# An antibody Fv against a Limosilactobacillus fermentum transposase

This site posed a problem of mixed chemistry. Its helices placed small and hydrophobic side chains beside acidic ones, and a neighbouring loop displayed a tyrosine among polar and charged residues. A binder had to cover the nonpolar surface without leaving buried polar groups unpaired.

The target was a Limosilactobacillus fermentum transposase, possibly a single domain of it: RFHIVSMLTQAFNQVRVAVMKQFDPNTREYRALKNSWRLYLLKSTSLNYTKEYYDRHLRQKVTMAERVGIGLDLDPQLAAGYELLQGAMTAL

The starting Fv was: VH: QVQLQQSGPELVRPGASVKMSCKASGYTSTFEYMHWVKQRPGQALEWIGMIYLRAGDSTLNQKFRGKATLNVDKSSNTAYMQLSSLTSEDSAVYYCARLGSRRSYWGQGTTLTVSS VL: DIQMTQSPASLSASVGETVTITCRASENIDDTLTWYQQKQGKSPQLLVYNANSLAEGVPSRFSGSGSGTQFSLKINSLQPEDFGGYFCQHGYNLPATFGGGTKLEVK

Predicted structure:
């Protein structure tokens, strides 16, 4: 369990950084993948969906769930990696 | 723009199980939980649980553990809820809902009648 | 679990009156309080989110207030379409429990 989750976490982060580097560092897309990256590693059912906070890197109000979704919408393989990671964390 | 279409009414006997569906259509821009809510006639709403449509990971109100099971078919964007060991206490309207901060989308409800 | 205590359970009022419905949370929920309206036989509809923000299309005679554990929904100058059910829900953590509801009836 821990070995599989660790492997998927590393693979997810490699995809995230690779996708991030496809964007100009001065873009919201780049910042969405660079900053607050630990949110992508939380169990999805723990992401609050109603409490808004101001995200200074995106310059907008978001919930934690929306913040993660914004990043995942940037690339299909990133979203697929997230789903695999979440599946491994759920198989307790 | 988001639409939730629930399956039709169910009439079942005590002790049976029932499976109802909630099909989501229309674009939701970021994150997709499907919530399930119970409402008995003249009573308050009860939060049953939620499921992440993309991965199928779910969480239940402890009150409904052993009673409700949540599943998703990712290819059809359809969430399912199964209720087991039905009793008259399970007779209610069941809603699926997409709940966020600024918006909510609710299905039309599925009426379940448990009758001997 | 966080308990939501809503009051009153029922309320009679006339068109043109101002009414207030309250919800109390058993522990702090910041501003993660949502108000819904539910007409008889219909799905709930969002009125207020984040305690005090009106949802799209909701008339300005509705207002929400509060934070922490005490919250209110105020309806100024009641209109005939305002009669029905009202309830709150917190979104602070899970389970996202609901208040017991308020039935607003015409006097």
């Amino acid at each position: 369990r821990f070995h599989i989750v660790s492997m998927l976490t590393q693979a997810f982060n490699q995809v995230r950084v690779a996708v991030m580097k496809q964007f100009d560092p001065n873009t919201r897309e780049y910042r969405a993948l660079k900053n607050s990256w630990r949110l992508y590693l939380l169990k999805s059912t723990s992401l609050n969906y109603t409490k808004e906070y101001y995200d200074r890197h995106l310059r907008q109000k978001v919930t934690m769930a929306e913040r993660v979704g914004i990043g995942l919408d940037l690339d299909p393989q990133l979203a697929a990696g997230y789903e695999l990671l979440q599946g491994a964390m759920t198989a307790l | 723009q988001v639409q939730l279409q629930q399956s039709g009414p169910e009439l079942v006997r005590p002790g049976a199980s029932v499976k109802m569906s909630c099909k989501a259509s229309g674009y939701t821009s970021t994150f997709e939980y499907m919530h399930w809510v119970k409402q008995r006639p003249g009573q308050a709403l009860e939060w049953i649980g939620m499921i992440y449509l993309r991965a199928g990971d779910s969480t239940l109100n402890q009150k409904f553990r052993g009673k409700a099971t949540l599943n998703v078919d990712k290819s059809s964007n359809t969430a399912y809820m199964q209720l087991s060991s039905l009793t008259s206490e399970d007779s209610a309207v069941y809603y699926c809902a997409r709940l966020g901060s600024r918006r909510s989308y609710w299905g039309q409800g599925t009426t379940l009648t448990v009758s001997s | 679990d966080i308990q939501m205590t809503q009051s009153p359970a029922s309320l009679s009022a006339s068109v043109g009156e101002t009414v207030t419905i309250t919800c109390r949370a058993s522990e702090n929920i910041d501003d993660t309080l949502t108000w819904y309206q539910q007409k008889q036989g219909k799905s709930p509809q969002l009125l207020v989110y984040n305690a005090n923000s009106l949802a799209e299309g909701v008339p300005s005679r509705f207002s929400g207030s509060g934070s922490g554990t005490q919250f209110s929904l105020k309806i100024n100058s009641l209109q005939p379409e305002d009669f029905g059910g009202y309830f709150c829900q917190h979104g602070y953590n899970l389970p996202a429990t609901f208040g017991g509801g308020t039935k607003l009836e015409v006097k």

Residues were numbered sequentially along each chain, not by an antibody scheme. All structures and changes in binding were computed, not measured. Each candidate was built from, and compared with, the best design so far, called the working design.

## The heavy loops and the edges of the site

The first candidate combined heavy Y33E, Y52H and L99Y. Tyr33 had hydrogen-bonded to the backbone of target Ser44 and Leu47 and rested against Ser44 and Tyr49. Tyr52 had lain against target Ser44 and Tyr82, and Leu99 against Tyr49. Scoring these substitutions suggested far poorer binding, and no reliable pose emerged. Placing a charge where an aromatic ring had packed may have been costly, but the three effects could not be separated.

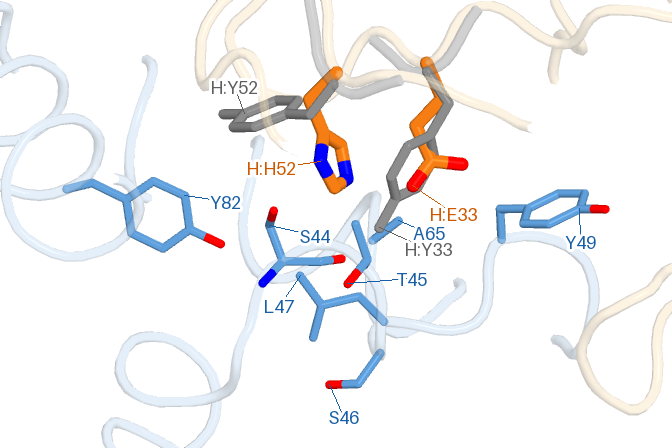
Heavy Y33E and Y52H are overlaid on the earlier pose near target Ser44, Tyr49 and Tyr82, with old side chains gray, new ones orange and target residues blue. Throughout, dashed lines are the polar contacts of just the one model drawn; only those that persist from model to model count as bonds in the text.

Heavy T30G and R102K came with light T32S. Heavy Thr30 had touched target Glu66, heavy Arg102 had formed a salt bridge with Glu52, and light Thr32 had rested on Lys51. Binding-wise, the variant was predicted to be severely impaired, and its placement was uncertain. Lysine preserved the charge, so the loss of arginine's shape or of the threonines' packing may have mattered.

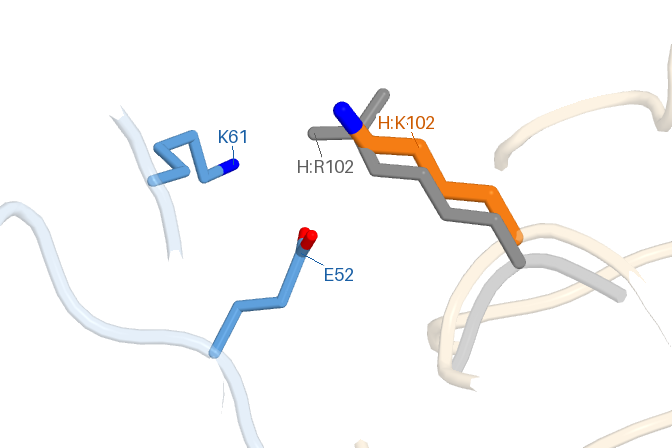
Heavy R102K is shown with target Glu52 and Lys61.

Heavy S29F replaced a serine that only grazed target Asp73. Due to this substitution, the modelled interaction was badly undermined, leaving no dependable pose. A large hydrophobic ring probably fitted poorly beside the carboxylate, or distorted its own loop.

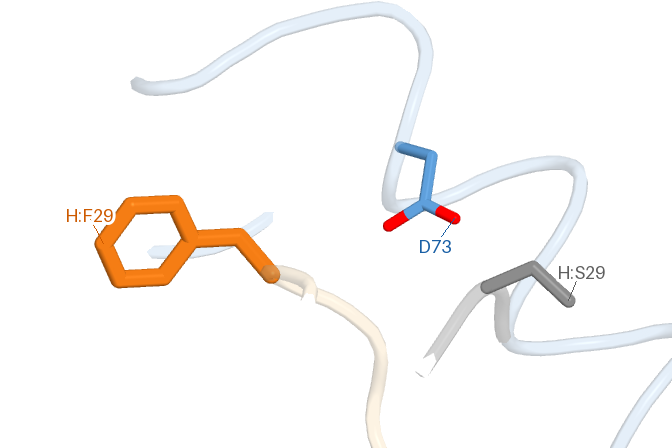
Heavy S29F is overlaid on the earlier pose beside target Asp73.

The next candidate carried heavy Y52H, R54D and S58W. Tyr52 had packed against target Ser44 and Tyr82, Arg54 had paired with Asp73, and Ser58 had brushed Thr45. Once these were in the sequence, expected affinity was much lower, and the complex could not be modelled with confidence. Aspartate facing the target's acidic residues was a plausible cause, though it was never tested alone.

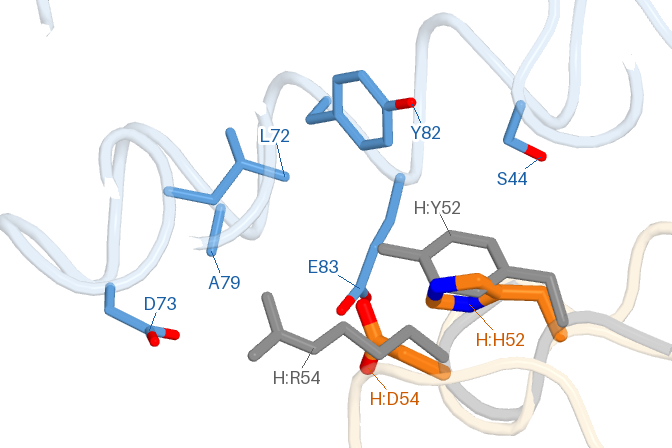
Heavy R54D and Y52H are overlaid on the earlier pose near target Ser44, Asp73, Tyr82 and Glu83.

Heavy D57R reversed the charge of a residue that had hydrogen-bonded to target Ser44. Against the target, it made for a worse predicted binder. The pose shifted, bringing Arg57 against target Leu72. Heavy Arg98 and Arg103 gained salt bridges to target Glu66 and Glu52, but heavy Tyr33 lost its hold on Ser44 and Leu47. The new ion pairs apparently did not compensate for the disrupted fit around Ser44.

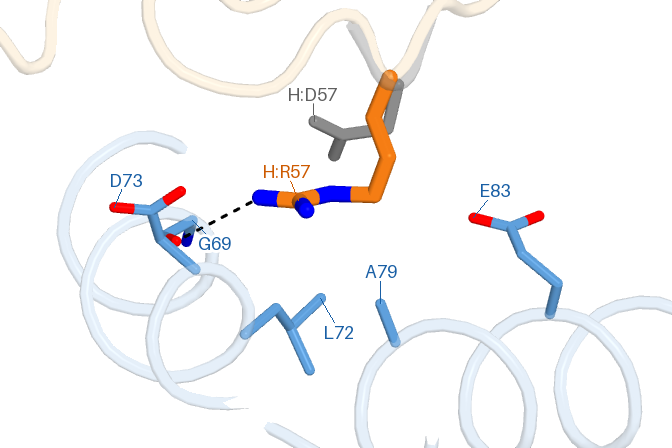
Heavy D57R is shown near target Leu72, Asp73 and Glu83, with the old binder overlaid on the new pose.

## Heavy CDR3 and the target loop around Tyr49

Heavy Y33S, S101Y and R102D were tested together. Tyr33 had contacted target Ser44, Leu47 and Tyr49. Ser101 had made a backbone-to-backbone hydrogen bond with target Tyr49, touched Thr50 and hydrogen-bonded to Glu52, the partner of Arg102. Scoring suggested much poorer binding, with no trustworthy pose. Repulsion between the new aspartate and Glu52, crowding at position 101 and a gap at position 33 could each have contributed.

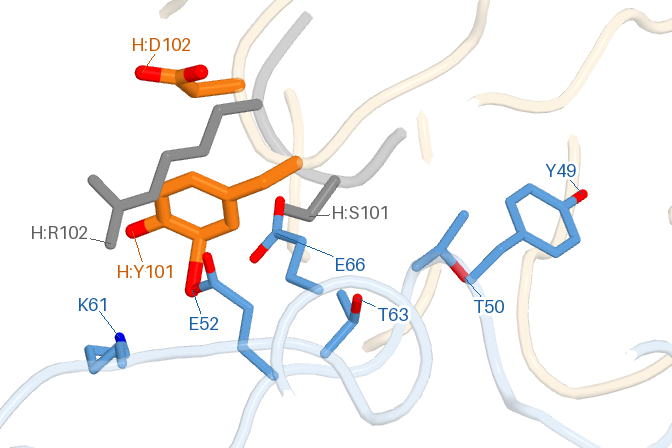
Heavy S101Y and R102D are shown with target Tyr49, Thr50 and Glu52.

Heavy S101P and R103E were joined by light T32V. Ser101 had bonded to target Tyr49 and Glu52, Arg103 had made no lasting contact, and light Thr32 had touched Lys51. Predicted binding was impaired. Pro101 packed against target Thr50, Glu52 and Thr63 but made neither of serine's hydrogen bonds, and Glu103 stayed clear of the target. Light Val32 touched Thr50 and Lys51, while the salt bridge to Lys51 passed from light Asp31 to Asp30. Proline has neither a backbone NH nor a hydroxyl, which may explain the decline.

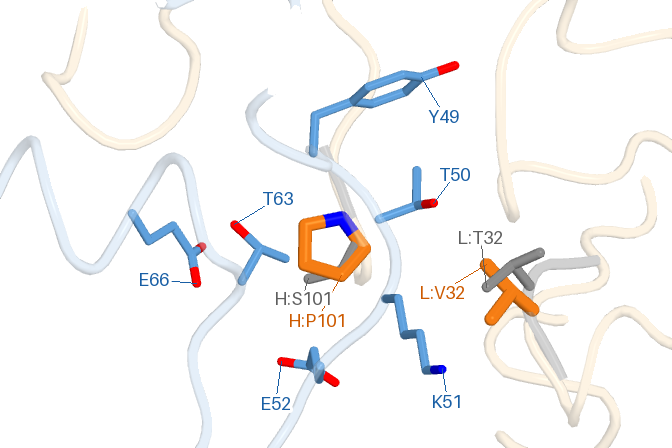
Heavy S101P and light T32V are shown with target Tyr49, Thr50, Lys51 and Glu52.

Another candidate combined heavy F31Y and S101P with light G91P. Phe31 had rested on target Leu47 and Ala65, Ser101 had bonded to Tyr49 and Glu52, and the backbone of light Gly91 had bonded to Asn48 and Thr50. The computed interaction was heavily undermined, and no pose was convincing. The prolines may have constrained backbones that needed to meet the target loop, although the added tyrosine hydroxyl could also have interfered.

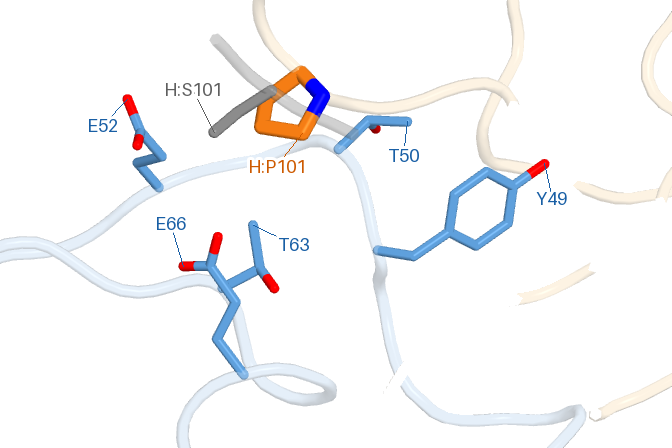
Heavy S101P is shown with target Tyr49, Thr50 and Glu52.

## Heavy CDR1 and the helical patch

Heavy F31V, on its own, shrank the side chain that had covered target Leu47 and Ala65. With it in the sequence, affinity was expected to be lower. Val31 sat against target Ala65, Val68 and Gly69, and heavy Thr30 gained contacts with Leu72 and Asp73. Heavy Arg54 switched from target Asp73 to Glu83, Tyr33 lost its bond to Leu47, and Arg102 no longer packed against Glu52. These mixed changes did not clearly explain the result.

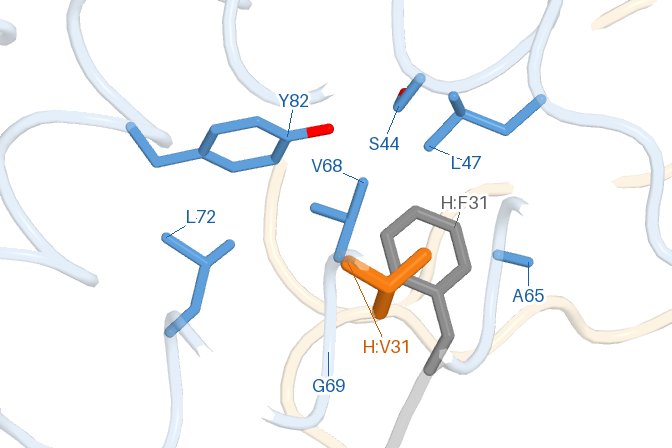
Heavy F31V is shown with target Leu47, Ala65, Val68 and Gly69.

Heavy F31I and E32D came with light T32V. Phe31 had touched target Leu47 and Ala65, heavy Glu32 had lacked a stable contact, and light Thr32 had touched Lys51. Together they made for a better predicted binder, which became the working design.

Ile31 spread across target Ala65, Val68, Gly69, Leu72 and Tyr82, heavy Asp32 made no stable contact, and light Val32 met Thr50 and Lys51. Heavy Thr30 gained target Leu72, Asp73 and Ala79. The bond from heavy Tyr33 to Leu47 disappeared, as did the salt bridges from heavy Arg54 to Asp73 and light Asp31 to Lys51. Broader hydrophobic packing may have outweighed those losses, but no single substitution could be credited.

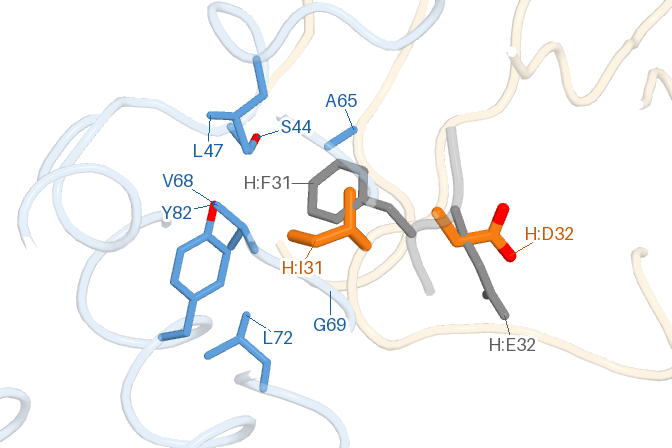
Heavy F31I and E32D are shown with target Ala65, Val68, Gly69, Leu72 and Tyr82.

Heavy T30A trimmed a threonine that now packed against target Leu72 and Ala79 and bonded to Asp73 through both backbone and side chain. Scoring suggested better binding, and the substitution was kept. Ala30 retained the Leu72 contact and the backbone bond while giving up the rest. Contacts alone did not explain the gain, though a smaller residue may have settled more easily against the helix.

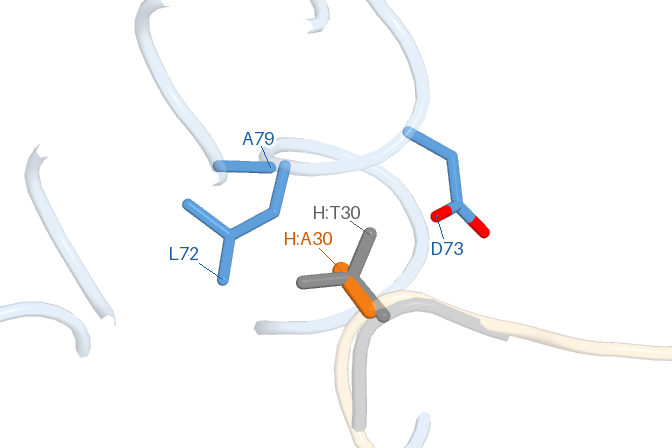
Heavy T30A is shown with target Leu72, Asp73 and Ala79.

Heavy S29F was tried in this background, where Ser29 hydrogen-bonded to target Asp73. Binding-wise, the variant was modelled as greatly impaired, again without a reliable pose. Phenylalanine could not supply that bond, but its earlier failure, when serine scarcely reached Asp73, suggested that bulk also mattered.

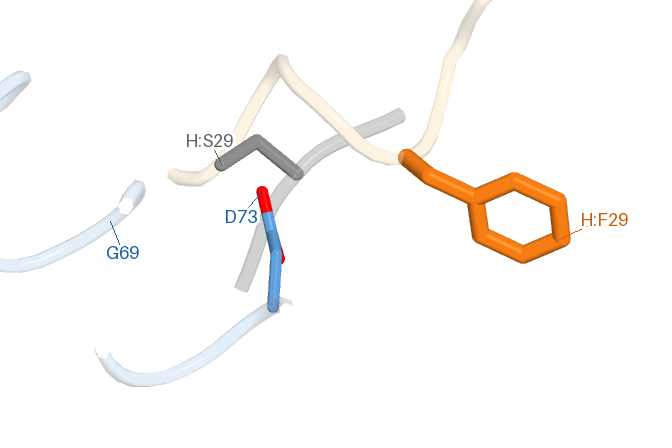
Heavy S29F is overlaid on the earlier pose near target Gly69 and Asp73.

## Contacts from Ser44 to Asp73

Heavy Y33F was combined with light N93S and L94Q. Tyr33 had bonded to the backbone of target Ser44 and packed against Ser44 and Tyr49. Light Asn93 had only skimmed Asn48, and Leu94 had skimmed Thr45 and Tyr49. Due to these substitutions, the predicted interaction was reinforced, and all three entered the working design. Phe33 kept only its packing against Ser44, Ser93 made no lasting contact, and Gln94 hydrogen-bonded to the backbone of target Thr45. That bond may have helped, and the tyrosine hydroxyl appeared dispensable in this combination.

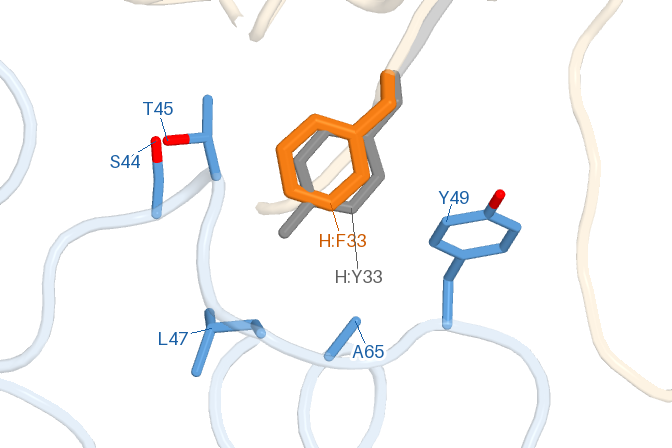
Heavy Y33F is shown with target Ser44, Thr45 and Tyr49.

Heavy S29F, A30T and S104D were then tested together. Ser29 and the backbone of Ala30 had bonded to target Asp73, Ala30 had touched Leu72, and Ser104 had made no stable contact. With them in place, computed affinity was far lower. Neither Phe29 nor Asp104 engaged the target steadily, and Thr30 only grazed Asp73, although heavy Lys74 gained a salt bridge to target Glu83. Given its effect alone, S29F was the likeliest cause.

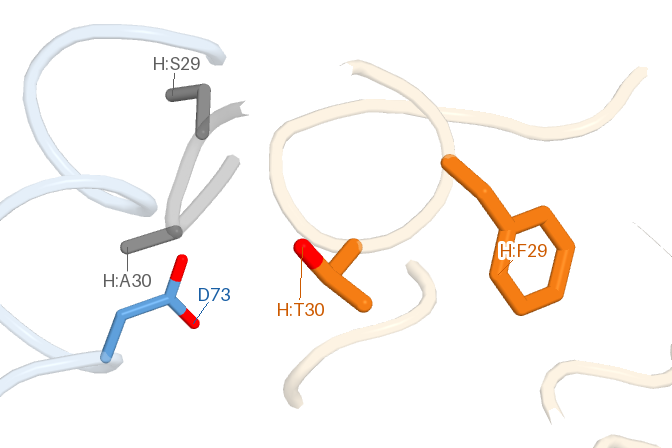
Heavy A30T and S29F are shown near target Asp73, with the old binder overlaid on the new pose.

Heavy I31V shortened the side chain that spanned target Ala65, Val68, Gly69, Leu72 and Tyr82. It made for an essentially unchanged predicted binder, and the working design kept isoleucine. Val31 held Ala65, Val68 and Gly69, so the reach to Leu72 and Tyr82 seemed to add little. Valine had fared worse than phenylalanine in the starting design, which suggested that this position depended on its surroundings.

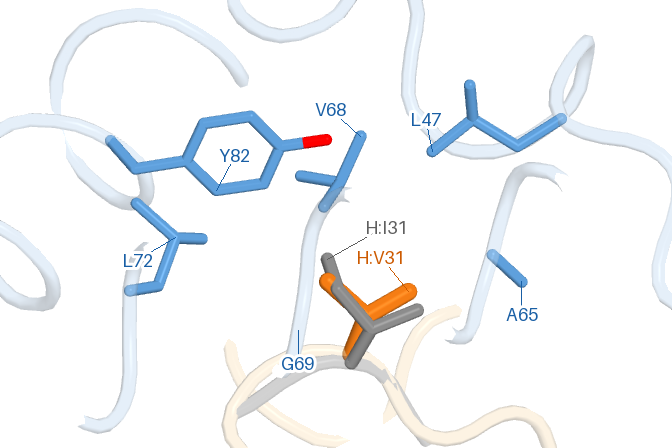
Heavy I31V is shown with target Ala65, Val68, Gly69, Leu72 and Tyr82.

## What the target asked of a binder

The best design carried heavy T30A, F31I, E32D and Y33F with light T32V, N93S and L94Q. It had a confidently modelled interface and was predicted to bind far better than the start.

Its sequence was: VH: QVQLQQSGPELVRPGASVKMSCKASGYTSAIDFMHWVKQRPGQALEWIGMIYLRAGDSTLNQKFRGKATLNVDKSSNTAYMQLSSLTSEDSAVYYCARLGSRRSYWGQGTTLTVSS VL: DIQMTQSPASLSASVGETVTITCRASENIDDVLTWYQQKQGKSPQLLVYNANSLAEGVPSRFSGSGSGTQFSLKINSLQPEDFGGYFCQHGYSQPATFGGGTKLEVK

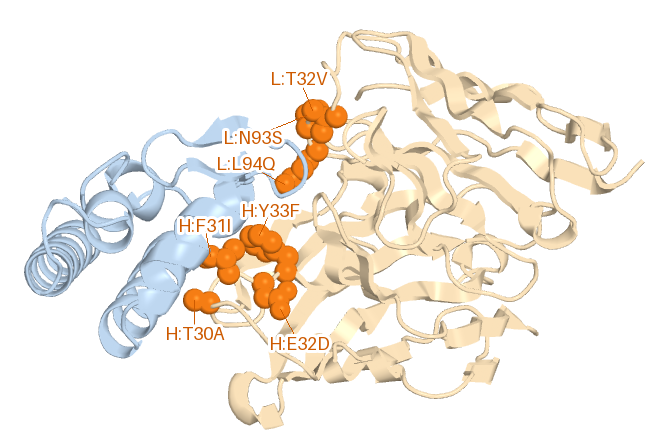
The final complex is shown with the target pale blue, the binder pale orange and the side chains changed from the start as orange spheres.

On the helical patch, the predictions favored serine at heavy 29 beside target Asp73, alanine at heavy 30 against Leu72, and isoleucine or valine at heavy 31 over Ala65, Val68 and Gly69. Around target Ser44, they favored aromatic rings at heavy 33 and 52 and aspartate at heavy 57, with light Gln94 bonding to Thr45.

Along the target loop, the favored design kept heavy His35, Met50 and Leu99 against Tyr49, heavy Ser101 bonded to Tyr49 and Glu52, light Gly91 bonded to Asn48, and light Val32 against Thr50 and Lys51. Charges were complementary, with heavy Arg54 and Arg102 facing target Glu83 and Glu52, and light Asp30 facing Lys51. Several of these preferences rested on modelled contacts or grouped substitutions alone.

The predictions argued most directly against phenylalanine at heavy 29 and arginine at heavy 57. Less certainly, they disfavored acids at heavy 33, 54 and 102, and proline at heavy 101 or light 91, where the binder's backbone met the target loop.